# Designing a minibinder against a clostridial YlxR family protein

The target was a YlxR family protein from Clostridia.

Target sequence: MPRKVPQRMCVTCRTMKSKRELIRIVLSQDGSVMLDATGKKPGRGAYVCRSRTCIAQAVRAHRLDKGLKTAVGADVIDQLIKEMEALPEHDPTDTDNEEDTGSGR

Starting binder: SRRRRIRRARREIARLERILARLGRQIERLKAAGAPQRIIDGLQSLFDEGVENVEKFKSRLGEPGLDSEIQAFNNDLEDQSELALSFLQ

The two are predicted to dock like this:
Amino acid sequence: MPRKVPQRMCVTCRTMKSKRELIRIVLSQDGSVMLDATGKKPGRGAYVCRSRTCIAQAVRAHRLDKGLKTAVGADVIDQLIKEMEALPEHDPTDTDNEEDTGSGR
Amino acid sequence: SRRRRIRRARREIARLERILARLGRQIERLKAAGAPQRIIDGLQSLFDEGVENVEKFKSRLGEPGLDSEIQAFNNDLEDQSELALSFLQ
């Protein structure tokens, strides 16, 4: 049986995907829109596929506006893509698994 | 204060339980209506995660920021169910 991984729907393509296939974009309390790499940042979040196309469309088609319940300007597209491309190769669920570290003898 | 943090977190847990009751009814209606299985499975996955999280949040009462974490999770569930239902009109 495959392990259950929490799923969320991408606001752009409207497809349920595992959270490791998505990025969480958060509206922080100071009103800034940013990528939430840990999944633990406070604030309203929305989920988008890890792709330049889905990020750009989420902003341009105002789907991120709806998901975060705030106006989101196109100026954040490059910022979000940059933040996504700076993410490590491993997703956060791998770093939370302890199978590969410390449990061997 | 710690008492206020616990009261706020308990309010958000109660809200989560109401969201789950509503989501459970929505899932049953979609099954009866023959909605696409991937939509039903996605909502069921959200429901199951929410049920599991009720107990986890209760075990963490008193932690700073827990009320905000639960609120964000609750908003996730509501927004995700609304998004999924928007495909069915």

All structures and effects on binding described here were computed, and none has been tested experimentally.

## Trial 1: E82G and L83W

For E82G with L83W, predicted binding was lower than for the starting design, our reference. Binder position 82 had no stable target contact before or after, and Trp83 rested against target Met9 and Val11, as leucine had. The contacts offered no explanation, though glycine can destabilize a helix and tryptophan may have fitted awkwardly.

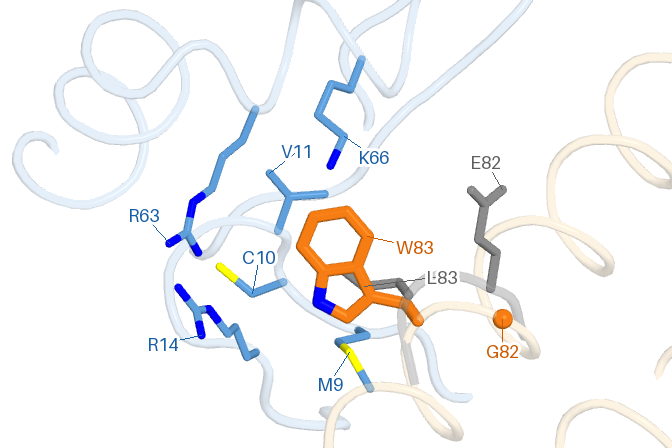
L83W and E82G near target Met9, Val11 and Arg14, with old side chains gray, new ones orange and target residues blue. Only one of the repeated predictions is pictured each time, with dashes for its possible hydrogen bonds; some don't hold up in repeat predictions, and the text doesn't count them.

## Trial 2: G42L and Q80A

What happened with G42L and Q80A was that predicted binding fell sharply, leaving no reliable complex. In the reference, Gly42 grazed target Gln7 and Met16, while Gln80 lay against target Arg8 and Met9 and hydrogen-bonded to the Met9 backbone. Alanine cannot supply that side-chain bond, and leucine may have crowded position 42.

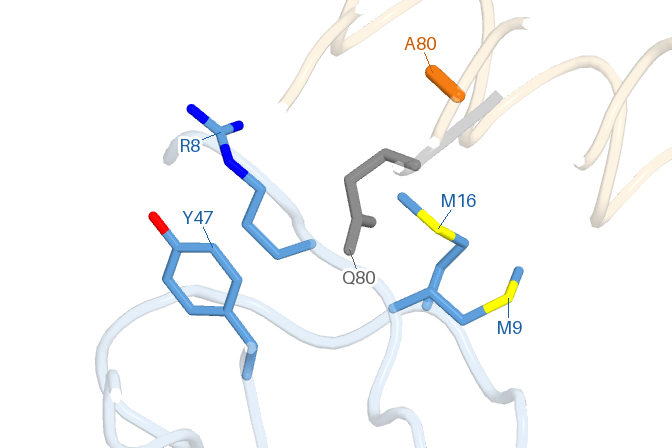
Q80A overlaid on the reference pose, near target Arg8, Met9 and Tyr47.

## Trial 3: E49I

Per the calculations, E49I appeared to compromise binding severely, and the binder could not be placed with confidence. Its Glu49 had touched target Pro6 and formed a salt bridge with target Arg8. Isoleucine offers an arginine no opposite charge, which probably explained the loss.

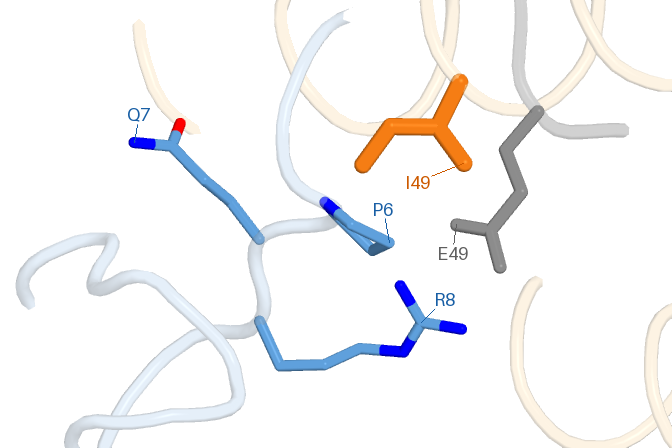
E49I beside target Pro6, Gln7 and Arg8.

## Trial 4: E49D and Q80M

According to the structural model, E49D with Q80M decreased binding. Asp49 kept the charge but, being one carbon shorter, only brushed target Pro6 and lost the bridge to Arg8. Met80 still met target Arg8 and Met9, without the backbone hydrogen bond. Elsewhere, binder Ile39 reached Met9 and Leu46 left Arg8. Either missing polar interaction could have mattered.

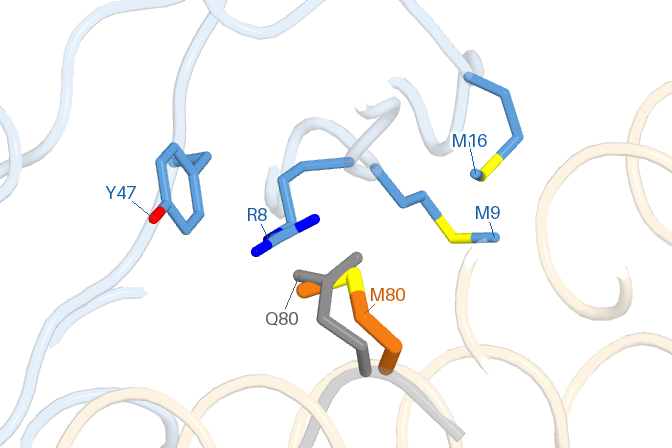
Q80M among target Arg8, Met9, Met16 and Tyr47.

## Trial 5: L46F

For L46F, computed binding was about steady, so we kept the reference. Leu46 had leaned on target Arg8. Phenylalanine settled against target Met16 instead, while binder Asp76 gained packing with Arg8. This looked like an even exchange of contacts.

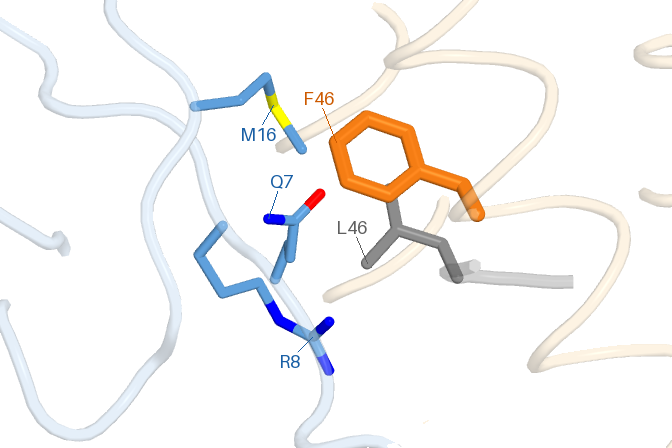
L46F near target Gln7, Arg8 and Met16.

## Trial 6: G42D and L46E

With G42D and L46E, modeled binding went down steeply, and no credible pose emerged. Two acids replaced the glycine near target Gln7 and Met16 and the leucine against Arg8. A nearby arginine was evidently not enough to accommodate them, perhaps because partly burying charges is costly.

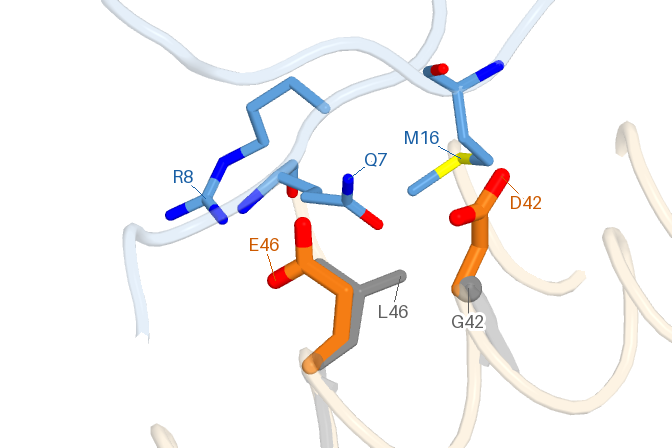
L46E and G42D overlaid on the reference pose, near target Gln7, Arg8 and Met16.

## Trial 7: Q80D

In the calculations, Q80D appeared to weaken binding greatly, leaving the pose uncertain. Gln80 had contacted target Arg8 and Met9 and bonded to the Met9 backbone. Aspartate is shorter and has no side-chain hydrogen to donate, so it probably could not take over that role.

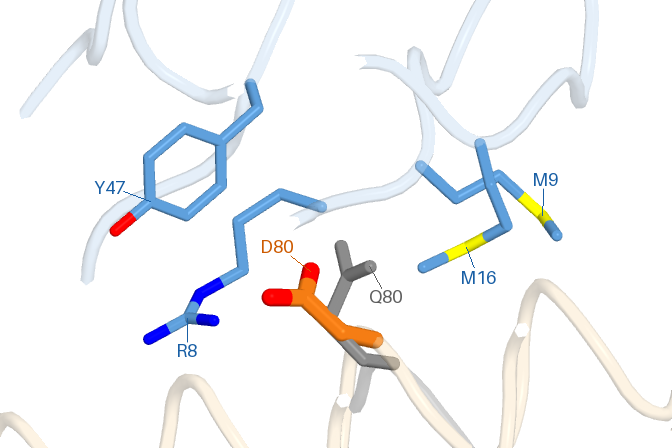
Q80D overlaid on the reference pose, near target Arg8, Met9 and Tyr47.

## Trial 8: D76F and L83F

According to the model, D76F with L83F decreased binding drastically and gave no dependable complex. Asp76 had formed a salt bridge with target Arg8 and both touched and hydrogen-bonded to Tyr47. Phenylalanine can make neither polar bond, although the second ring, replacing the leucine against target Met9 and Val11, may also have contributed.

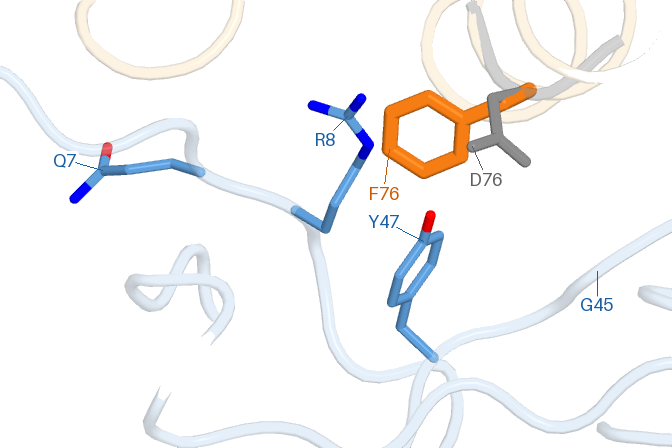
D76F overlaid on the reference pose, near target Arg8, Gly45 and Tyr47.

## Trial 9: L83S

For L83S, predicted binding was lower. Leucine had covered target Met9 and Val11, whereas serine only skimmed Met9. This hydrophobic patch seemed to need a larger, nonpolar partner.

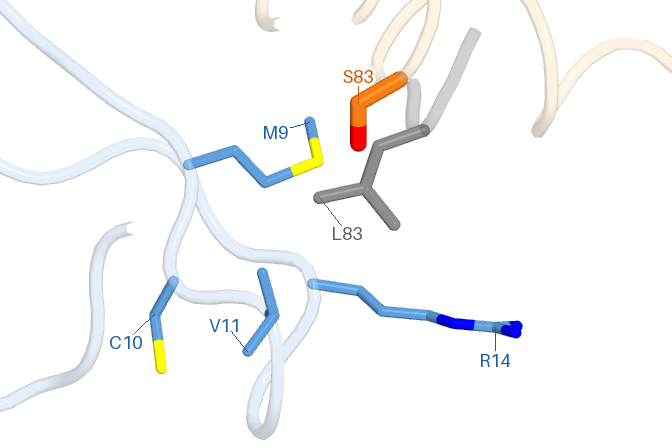
L83S facing target Met9, Cys10, Val11 and Arg14.

## Trial 10: L83M and A84L

What happened with L83M and A84L was that predicted binding went up, and this became the reference. In a shifted pose, Met83 kept only Val11 of its predecessor's two target partners, while Leu84 pressed against Met9, which alanine had scarcely reached. Binder Gln80 left Met9, contacting target Tyr47 and bonding to the Gly45 backbone. Sharing the hydrophobic patch between two side chains may have helped, but neither substitution was tested alone.

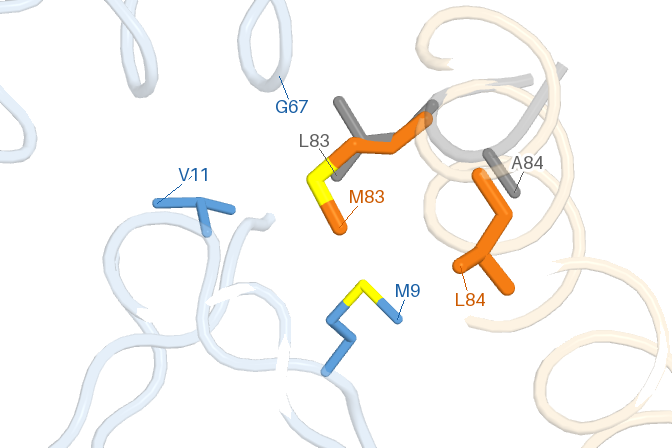
L83M and A84L near target Met9 and Val11, with the old binder overlaid on the new pose.

## Trial 11: E49W and Q80F

Per the calculations, E49W with Q80F appeared to compromise binding badly, with no trustworthy pose. These bulky aromatics replaced the glutamate bridging to target Arg8 and the glutamine bonded to Gly45. Lost polar bonds, crowding or both could have been responsible.

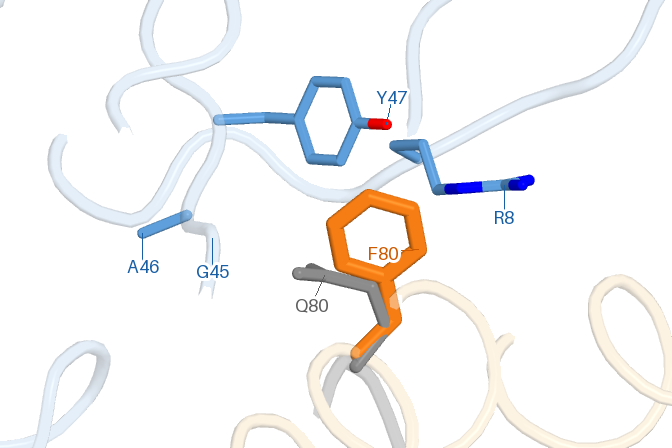
Q80F overlaid on the reference pose, near target Arg8, Gly45 and Tyr47.

## Trial 12: E49Q

According to the structural model, E49Q decreased binding greatly. Gln49 only grazed target Pro6 and Arg8, the salt bridge was gone, and binder Asp76 lost its packing with Tyr47. Glutamine is nearly glutamate's shape but neutral, so this pointed strongly to a need for the charge.

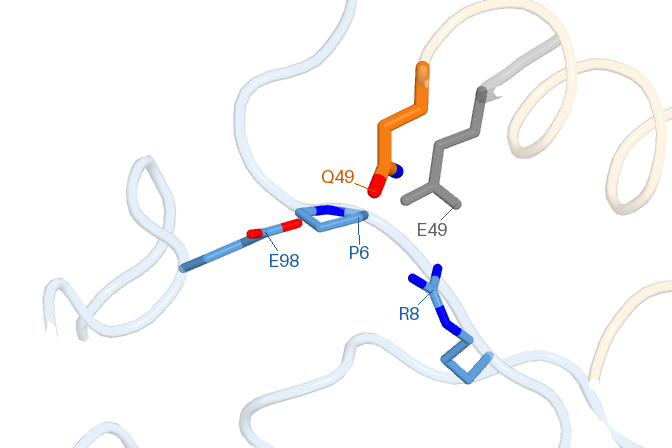
E49Q beside target Pro6 and Arg8.

## Trial 13: E49A

For E49A, computed binding was far lower, and the binder found no convincing placement. Alanine lacks both the length that had reached target Pro6 and the charge that had paired with Arg8, consistent with the earlier losses here.

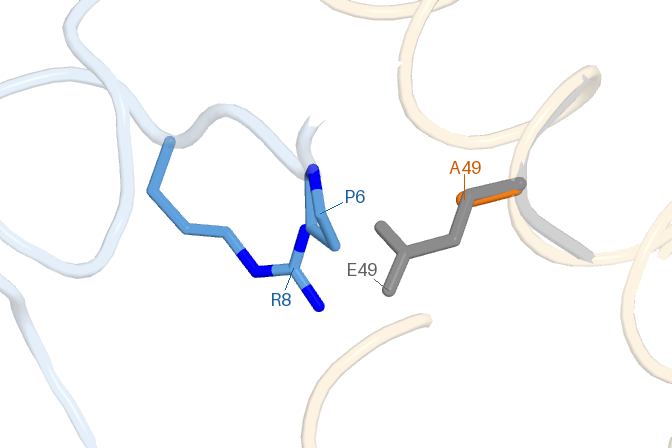
E49A overlaid on the reference pose, near target Pro6 and Arg8.

## Trial 14: Q80D

When Q80D was tried on the updated reference, predicted binding again dropped steeply. Asp80 formed a salt bridge with target Arg8 but gave up glutamine's contacts with Gly45 and Tyr47. Binder Asp76 lost its own Arg8 bridge and Tyr47 packing, while Phe87 gained contact with target Val11. The new acid seemed to compete with an existing partner for the arginine.

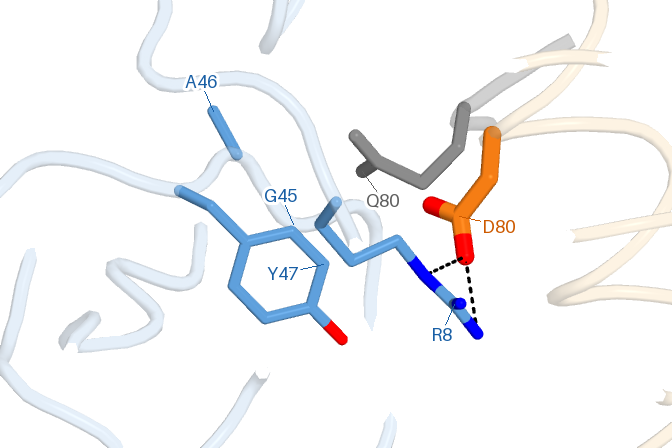
Q80D among target Arg8, Gly45 and Tyr47.

## Trial 15: F57W

In the calculations, F57W appeared to boost binding, and it joined the reference. Neither side chain, on the binder's second helix, made lasting contact with the target. The contacts therefore did not explain the gain, and better packing within the binder was only a possibility.

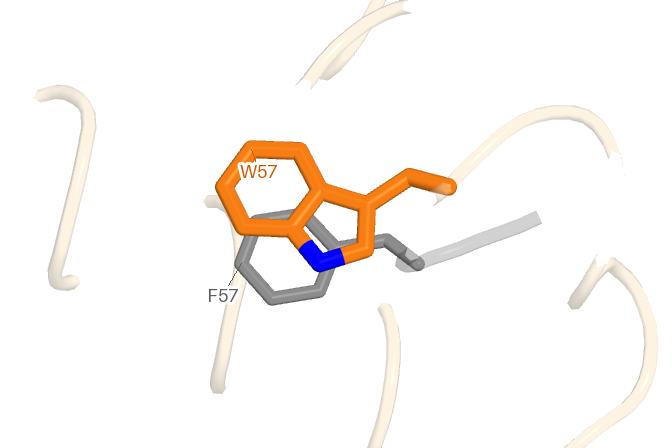
F57W, with no target residue close enough to be drawn.

## Trial 16: D76E and Q80D

According to the model, D76E with Q80D decreased binding sharply. The pose moved, and Glu76 only brushed target Arg24 and Tyr47, losing aspartate's bonds to Arg8 and Tyr47. Asp80 bridged to Arg8, but both position 80 and binder Asp79 lost their bonds to the target Gly45 backbone. Since Q80D had already fared poorly alone, the effect of D76E remained unclear.

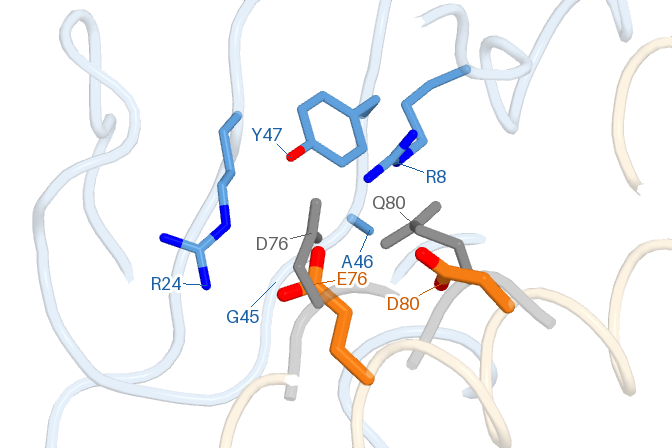
D76E and Q80D near target Arg8, Arg24, Gly45 and Tyr47.

## Trial 17: L84K

For L84K, predicted binding was much lower. In an altered pose, lysine lay against target Met16 rather than leucine's partner, Met9. Binder Gln80 regained its Met9 backbone bond, but Asp76 lost its Arg8 bridge, and Asp79 lost packing with target Arg44 and its Gly45 bond. A positive charge probably suited this hydrophobic spot poorly, especially with arginines nearby.

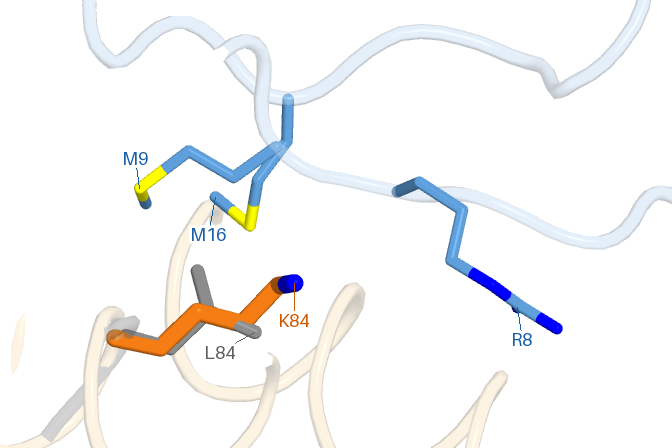
L84K near target Arg8, Met9 and Met16, with the old binder overlaid on the new pose.

## Trial 18: F87E

What happened with F87E was that predicted binding rose, and the substitution was kept. Phenylalanine had rested on target Met9 and Arg14, whereas glutamate formed a salt bridge with Arg14. As the pose shifted, binder Asn75 met target Arg44, and Gln80 returned to Met9 and its backbone. Leu46 left Arg8, and Asp79 lost its Arg44 packing and Gly45 bond. Pairing with the charge of Arg14 plausibly outweighed those losses.

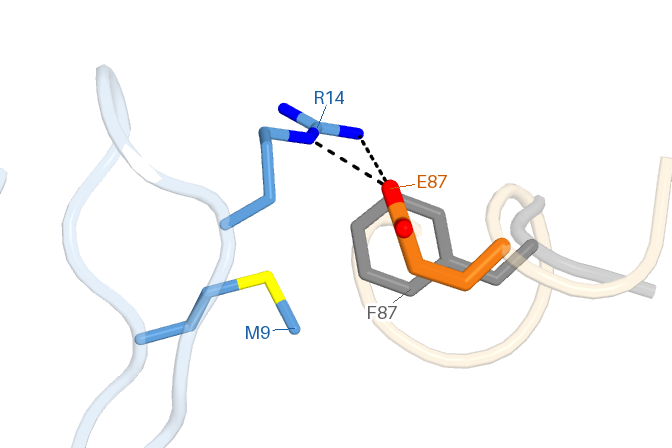
F87E near target Met9 and Arg14, with the old binder overlaid on the new pose.

## What the predictions favored

The best design carried F57W, L83M, A84L and F87E. It had a confidently modeled interface and was predicted to bind far better than the start.

Final binder: SRRRRIRRARREIARLERILARLGRQIERLKAAGAPQRIIDGLQSLFDEGVENVEKWKSRLGEPGLDSEIQAFNNDLEDQSEMLLSELQ

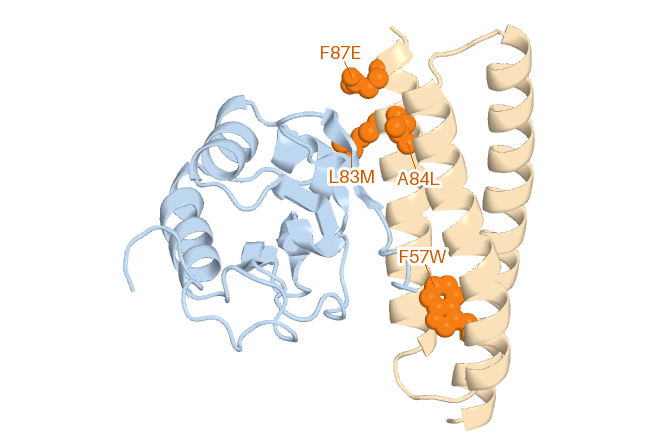
The whole final complex, with the target pale blue, the binder pale orange and side chains differing from the start as orange spheres.

The predictions favored precisely placed acids facing the target's arginines. Binder Glu49 and Asp76 paired with Arg8, and Asp76 also bonded to Tyr47. Glu87 paired with Arg14, supported by a hydrogen bond from Ser86. Asp79 and Asn75 engaged Arg44, though neither was varied.

They also favored neutral glutamine at binder position 80, bonding to the target backbone, and sizeable nonpolar side chains at 83 and 84, where methionine covered target Met9 and Val11 and leucine covered Met9 and Met16. Away from the interface, tryptophan was preferred at 57.

The changes to avoid, on these predictions, were removing the charge at 49, putting another acid at 80, shrinking 83 to serine and placing lysine at 84. Aromatics at 76, 80 or 83, larger residues at 42 and glutamate at 46 were also disfavored, though seen only in paired substitutions.